# Side-chain swaps in a minibinder against a MazG protein

The target was the NTP pyrophosphohydrolase MazG putative catalytic core domain-containing protein.

Target sequence: MTDTNYEEAIGQWHRDRNLIDGSTDKDQYMKLIQEAGELSDSLCKGKDIRDDIGDMMVVLINIMVRNNLTMKECLSVAYDDIKDRRGKMVDGVFIKEGDN

Starting binder sequence: NTFWVAALYHAFEFLAEQADDKTLDLADKLVDKDKTLNKDGKKTLHEFIKLVKEKKKNGTADEKKLLKVLKKIAADKKKRKALFRIFKEALRNR

A model of the two together, with the target as the first chain:
Amino acid sequence: MTDTNYEEAIGQWHRDRNLIDGSTDKDQYMKLIQEAGELSDSLCKGKDIRDDIGDMMVVLINIMVRNNLTMKECLSVAYDDIKDRRGKMVDGVFIKEGDN
Amino acid sequence: NTFWVAALYHAFEFLAEQADDKTLDLADKLVDKDKTLNKDGKKTLHEFIKLVKEKKKNGTADEKKLLKVLKKIAADKKKRKALFRIFKEALRNR
Repeated sequence: MTDTNYEEAIGQWHRDRNLIDGSTDKDQYMKLIQEAGELSDSLCKGKDIRDDIGDMMVVLINIMVRNNLTMKECLSVAYDDIKDRRGKMVDGVFIKEGDN
Repeated sequence: NTFWVAALYHAFEFLAEQADDKTLDLADKLVDKDKTLNKDGKKTLHEFIKLVKEKKKNGTADEKKLLKVLKKIAADKKKRKALFRIFKEALRNR
């Protein structure tokens, strides 16, 4: 069974529709705001959020491709920023330990 | 829901900072031509654009009027969809 590389497939989906050179970071950011609103609707109604999460990621991939970034690059930066932070959720309150 | 109002307020602030006058004028024209909105919907979106222009020009906008407009858009799926479609198109045409 061959695993689909969804990042590459979605990137190509954007290119096929001229959504990289034919759109801008500004118009895609507006779409991201819209998707955040859609996610909030699904969360408030207790609905399946897979589509909402995926739609936000489709927008993020558009911006990444236009800016010559990969998901791996972005996630590695984010993970390096957070990996040594300590603390945990206890009874609905996030309890931070020590320093950052 | 209140998340939609928050998202729309974010969109308002983003547009006041990032949309130039040509973009806002194009948005007004796109509202007029939109085939999914009734007269109330077009009036509501024109008022939204007017508030963006006010904020952009003066640094402030009538916040009570803005909240009223945002709540009307948040409550109406057609208004929400049209707003984002129109501004995505307007921001795409530099």

All complexes described here were modeled, and all binding outcomes were predicted from them rather than measured.

Step 1. With Phe84Arg, predicted binding deteriorated sharply relative to the starting design. Phe84, in the binder's fifth helix, had rested against the target's Met30, Ile33 and Gln34. The arginine variant could not be placed on the target with confidence, so its contacts were unknown. Putting a charge against this largely nonpolar patch was probably costly. The starting sequence remained the working design.

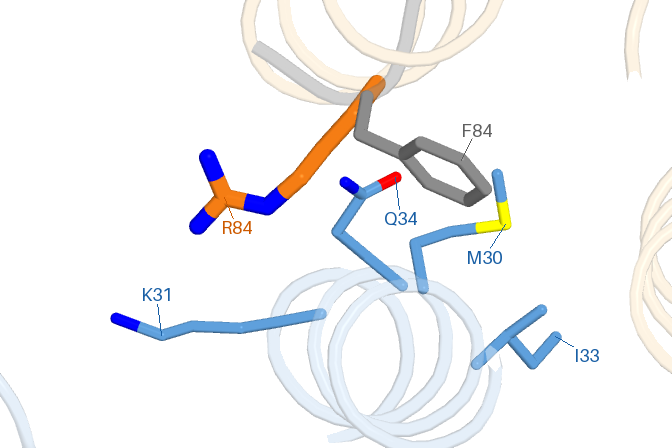
Phe84Arg near target Met30, Lys31, Ile33 and Gln34, with the old side chain in gray, the new one in orange and target residues in blue. The close-ups each come from a single predicted structure, whose polar contacts are dashed; the text counts only contacts that most of the models share.

Step 2. The Asn1Ser variant was predicted to bind about as well as the working design. Asn1, in the binder's opening loop, had formed a hydrogen bond with target Asp41, whereas the shorter serine only grazed target Ser40 and Cys44. That bond apparently added little, as is common at a mobile chain end where water competes for polar groups. Asn1 stayed.

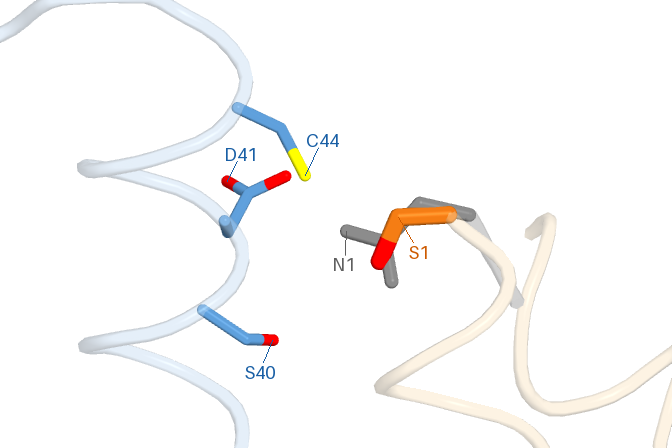
Asn1Ser beside target Ser40, Asp41 and Cys44.

Step 3. Under Phe3Gly, modeled binding improved. In the binder's first helix, Phe3 had leaned on target Ser40 and Cys44, while glycine scarcely reached Ser40. Binder Trp4 gained contact with target Gln34 but lost its packing and hydrogen bond with target Asp41, and binder Arg80 lost its salt bridge to that aspartate. Removing the bulky ring may have let the helix settle better, though the contacts alone did not explain the gain. The swap was carried forward.

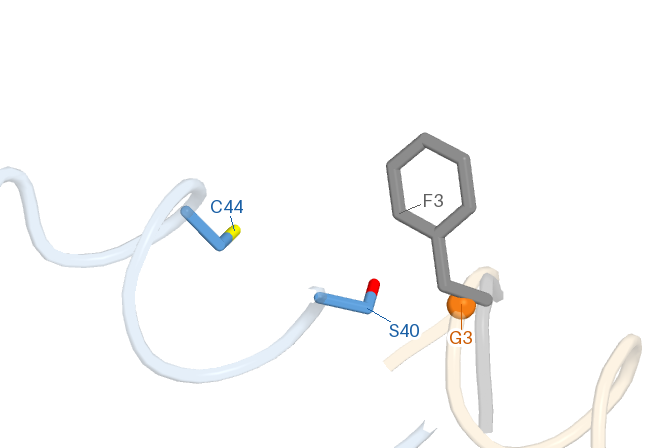
Phe3Gly beside target Ser40 and Cys44.

Step 4. Phe84Leu had a strongly unfavorable effect on predicted binding and was dropped. Leucine still met target Met30, Ile33 and Gln34, but binder His10 lost its hydrogen bond to target Tyr29 and its packing against Tyr29 and Ile33. Polar links gained from binder Asn1 to target Ser40, and from binder Trp4 and Arg80 to target Asp41, did not compensate. Hydrophobicity alone seemed insufficient here, and the size and flat shape of the ring probably mattered.

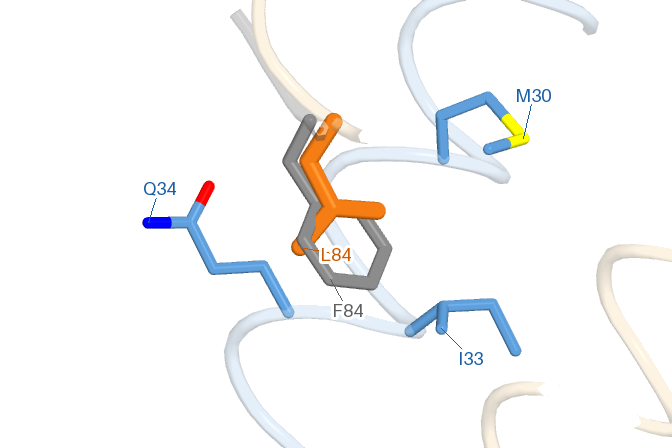
Phe84Leu with target Met30, Ile33 and Gln34.

Step 5. With Leu91Glu, computed binding deteriorated relative to the working design. Leu91, in the binder's fifth helix, had lain across target Lys26, Asp27 and Met30. Glutamate kept only Lys26, forming a salt bridge with it, and binder His10 lost its hold on target Tyr29 and Ile33. The new charge pair probably could not repay the lost packing, and the nearby Asp27 may have repelled the carboxylate. Leucine was retained.

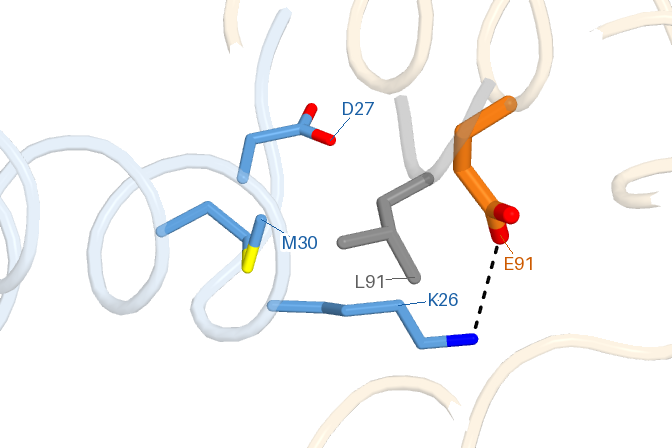
Leu91Glu with target Lys26, Asp27 and Met30.

Step 6. The Phe84Val variant was predicted to be a far weaker binder and was set aside. Valine reached target Met30 and Gln34 but no longer Ile33. Binder His10 parted from target Tyr29, and binder Trp4 from target Glu38, although the polar links gained in step 4 appeared again. Together with arginine and leucine, valine suggested that this site needed a large, nonpolar ring to seat the binder.

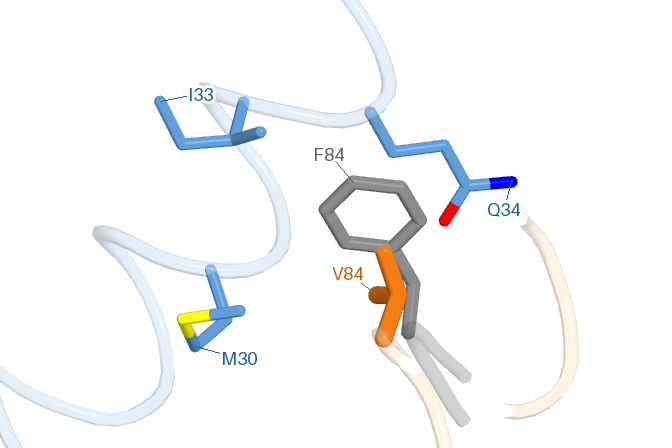
Phe84Val with target Met30, Ile33 and Gln34.

Step 7. Under Arg92Asn, predicted binding was impaired. Arg92, near the end of the binder's fifth helix, had lain against target Ser23 and Asp27. Asparagine touched only Asp27, while binder Asn1 gained a hydrogen bond to target Ser40. The swap shortened the side chain and removed a positive charge beside an acidic residue, either of which could have caused the decline. Arginine stayed.

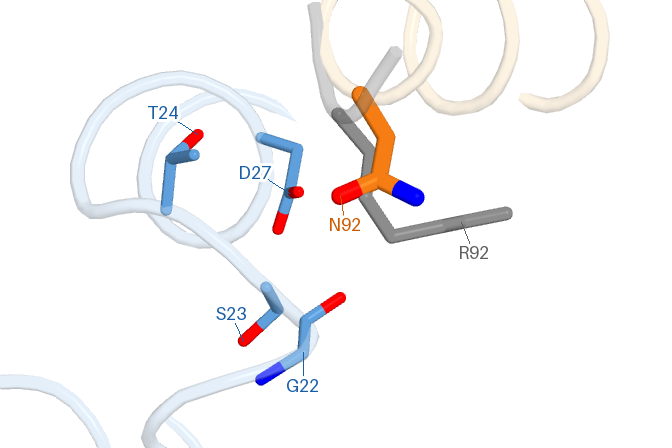
Arg92Asn near target Gly22, Ser23, Thr24 and Asp27.

Step 8. Lys81Glu had essentially no effect on computed binding. At this position in the binder's fifth helix, lysine and glutamate alike only brushed target Gln34. Tolerance of a full charge reversal suggested that the side chain contributed little to the interface, despite sitting just one helical turn from binder Phe84. The working design kept Lys81.

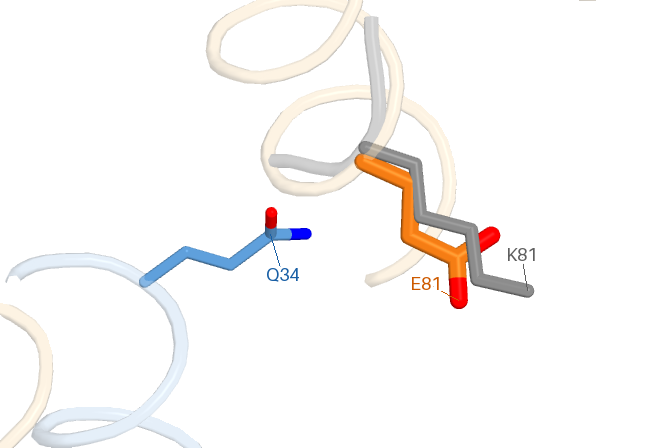
Lys81Glu near target Gln34.

Step 9. With Phe14Asp, predicted binding deteriorated severely, and the swap was discarded. Phe14, in the binder's first helix, had nestled among target Lys26, Tyr29 and Met30. No reliable bound arrangement emerged for the aspartate variant. A lysine's hydrocarbon stem, a tyrosine ring and a methionine make a good seat for phenylalanine, and a small, strongly hydrated carboxylate probably could neither fill it nor tolerate burial there.

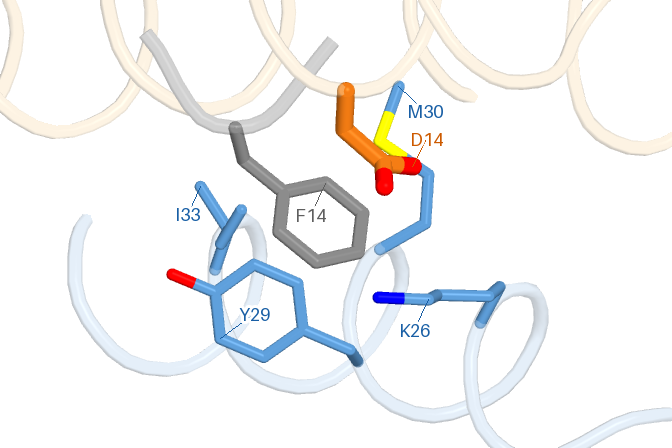
Phe14Asp with target Lys26, Tyr29, Met30 and Ile33.

Step 10. The Trp4Lys variant was a much weaker binder than the working design in the predictions. Trp4, early in the binder's first helix, had covered target Gln34, Gly37 and Glu38, whereas lysine contacted only target Asp41. A positive charge might seem suited to these acidic neighbors, but no salt bridge appeared. The broad indole ring probably fitted the shallow surface over Gly37 as a thin, flexible chain could not. Trp4 was kept.

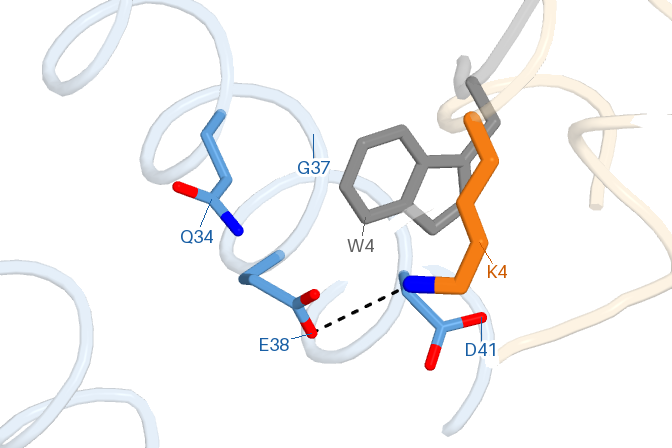
Trp4Lys with target Gln34, Gly37, Glu38 and Asp41.

Step 11. Under Lys88Gln, modeled binding improved. Lys88, in the binder's fifth helix, had touched target Asp27 and Lys31 and hydrogen-bonded to target Gln34, but its positive charge sat close to that of Lys31. Glutamine kept the packing and bonded instead to the backbone of Asp27. Binder Arg92 also gained a salt bridge with Asp27, and binder Trp4 regained contact with target Asp41. Relief of charge repulsion plausibly combined with these new contacts to help. The swap joined Phe3Gly in the working design.

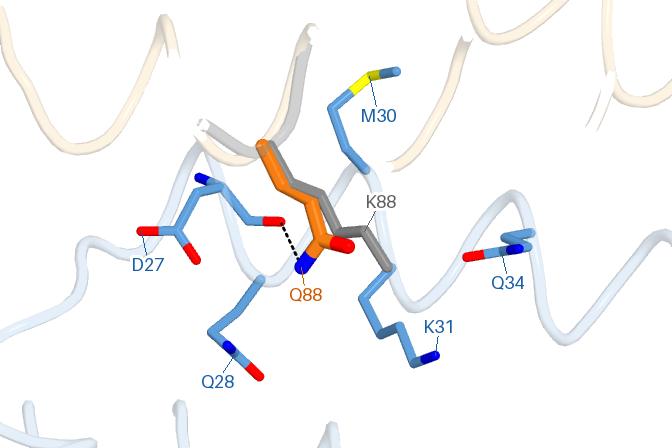
Lys88Gln among target Asp27, Gln28, Met30, Lys31 and Gln34.

Step 12. The predicted effect of Thr2Asn on binding was negligible. At the start of the binder's first helix, neither threonine nor asparagine made lasting contact with the target. Exchanging one small polar side chain for another presumably left the interface undisturbed, and Thr2 remained.

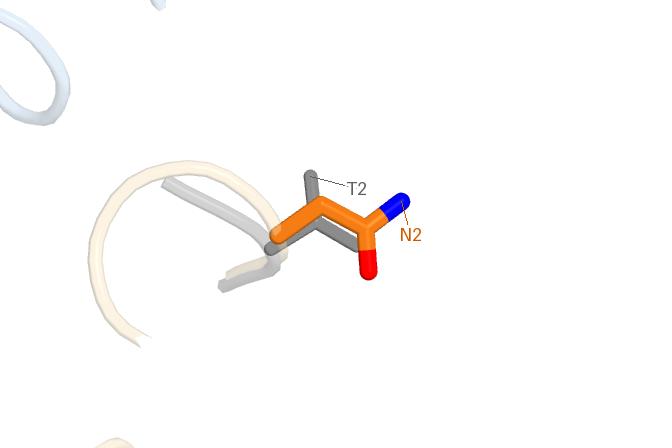
Thr2Asn, with no target residue close enough to be drawn.

Step 13. With Arg94Gln, predicted binding improved relative to the working design. Arg94, in the loop ending the binder, had no persistent target contact. Glutamine only skimmed target Lys26, and a backbone hydrogen bond between binder Gln18 and that lysine was lost, so the contacts offered no clear explanation. Removing a positive charge near Lys26 may have eased longer-range repulsion. The swap was carried forward.

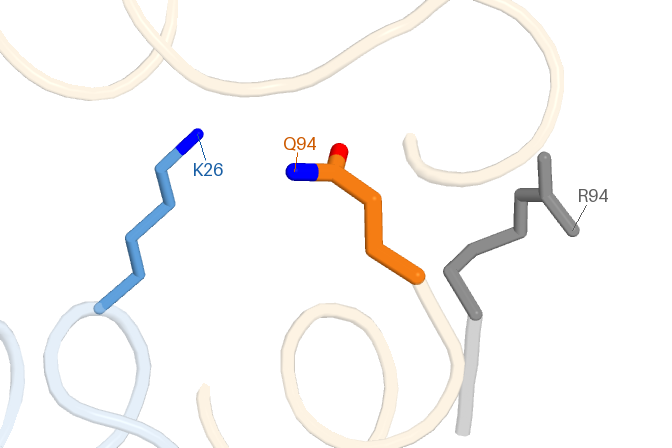
Arg94Gln near target Lys26.

Step 14. The Thr2Asn variant, now built on the updated working design, was predicted to be a roughly equivalent binder. Again, neither side chain engaged the target steadily, so the change at the binder's other end had apparently given position 2 no new role. The swap was not adopted.

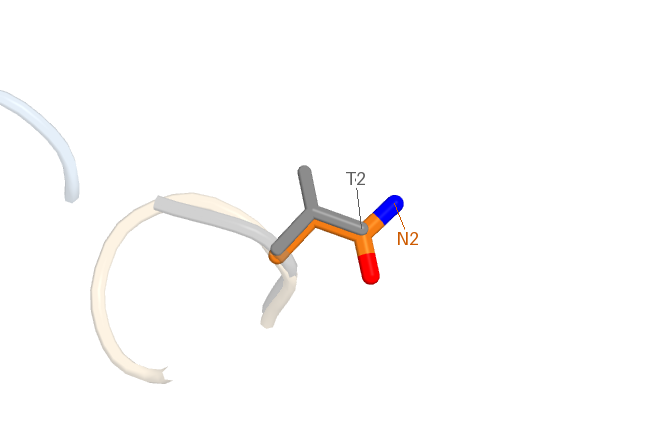
Thr2Asn, again with no target residue near enough to show.

Step 15. Under Arg92His, computed binding was greatly impaired. Binder Arg92 had touched target Ser23 and held a salt bridge with target Asp27. Histidine instead packed against target Gly22 and Asp27 and hydrogen-bonded to both, to the glycine through its backbone. Binder Ala11 also lost contact with target Met30. Histidine is mostly uncharged at neutral pH, and its hydrogen bonds apparently could not replace the charge pair and lost packing. Arg92 stayed.

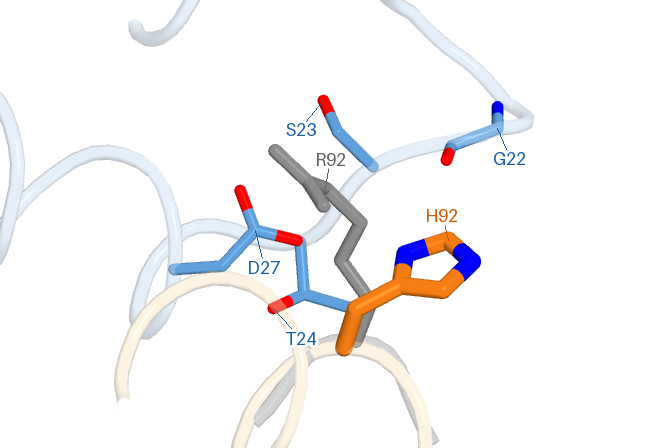
Arg92His near target Gly22, Ser23, Thr24 and Asp27.

Step 16. Gln18Tyr had an unfavorable effect on predicted binding and was not kept. Gln18, in the binder's first helix, had both rested against target Lys26 and formed a hydrogen bond with it. Tyrosine preserved only the packing. The flexible amide was probably better able to position an acceptor for the lysine than a hydroxyl at the tip of a rigid ring.

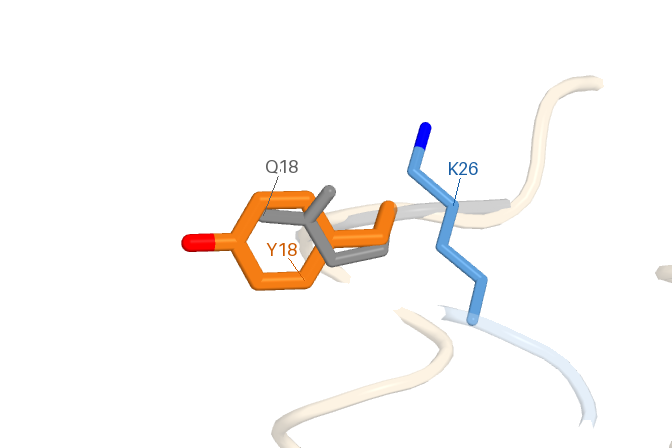
Gln18Tyr beside target Lys26.

Step 17. With Asn1Gln, modeled binding remained about the same. The binder's first residue lost its hydrogen bond to target Asp41, and the longer glutamine found no stable partner. As with serine in step 2, the bond appeared dispensable. The working design retained Asn1.

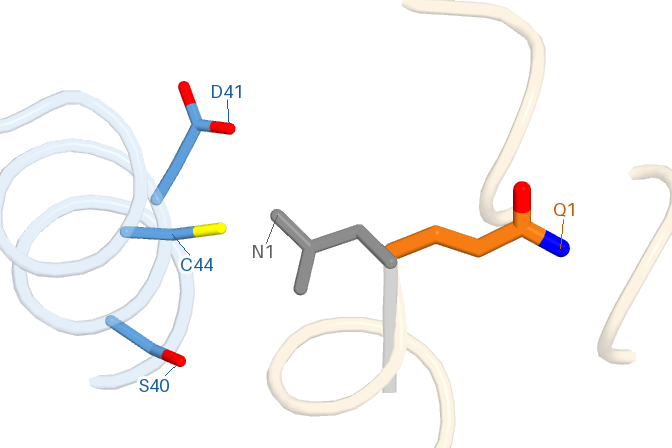
Asn1Gln near target Ser40, Asp41 and Cys44.

Step 18. The Arg92Tyr variant was predicted to bind more weakly than the working design and was set aside. Tyrosine spread over target Gly22, Ser23 and Asp27 but could not form the salt bridge, and binder Ala11 again lost contact with target Met30. Since asparagine, histidine and tyrosine all fell short, arginine's combination of reach and positive charge was probably what suited this site.

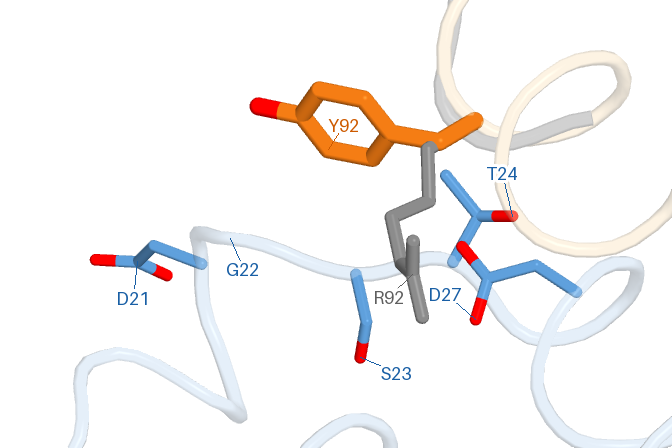
Arg92Tyr near target Asp21, Gly22, Ser23, Thr24 and Asp27.

The best design overall was Phe3Gly/Lys88Gln/Arg94Gln. It was predicted to bind far better than the starting design, and its interface was modeled with confidence.

Final binder sequence: NTGWVAALYHAFEFLAEQADDKTLDLADKLVDKDKTLNKDGKKTLHEFIKLVKEKKKNGTADEKKLLKVLKKIAADKKKRKALFRIFQEALRNQ

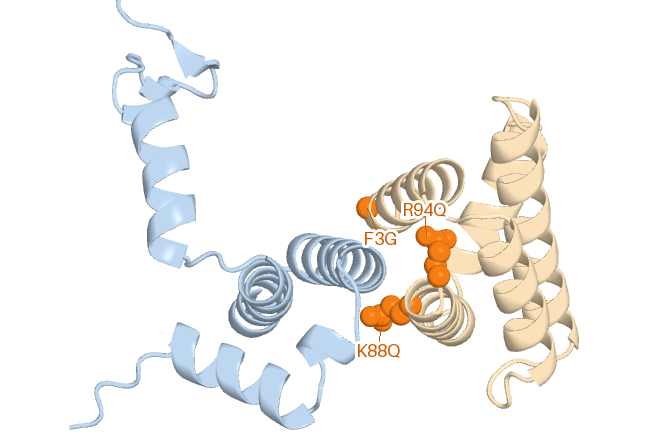
The whole final complex, with the target in pale blue, the binder in pale orange and the Phe3Gly/Lys88Gln/Arg94Gln positions as orange spheres.

The predictions favored a binder whose first and fifth helices covered the target's helical face around Met30 and Ile33 with nonpolar side chains. On the binder, that meant aromatic rings at Phe14 and Phe84, a hydrophobic Leu91, and the broad ring of Trp4 over target Gly37. Binder His10, Ala11, Leu15 and Phe87 also lined this face, though none was swapped to test its contribution.

Around that core, the predictions favored polar residues matched to the target's charges: binder Arg92 paired with target Asp27, binder Gln18 hydrogen-bonded to target Lys26, and neutral glutamines at binder positions 88 and 94 near target Lys31 and Lys26, respectively. Glycine was preferred to phenylalanine at binder position 3, while positions 1, 2 and 81 tolerated the swaps tried.

The changes to avoid, by these predictions, were putting charges at binder positions 4, 14, 84 or 91, shrinking Phe84 to an aliphatic residue, placing positive charge beside target Lys31, and giving up Arg92 or the hydrogen bond from Gln18. A new hydrogen bond or salt bridge was no guarantee of better predicted binding, particularly when packing on the target's Tyr29, Met30 or Ile33 was lost along the way.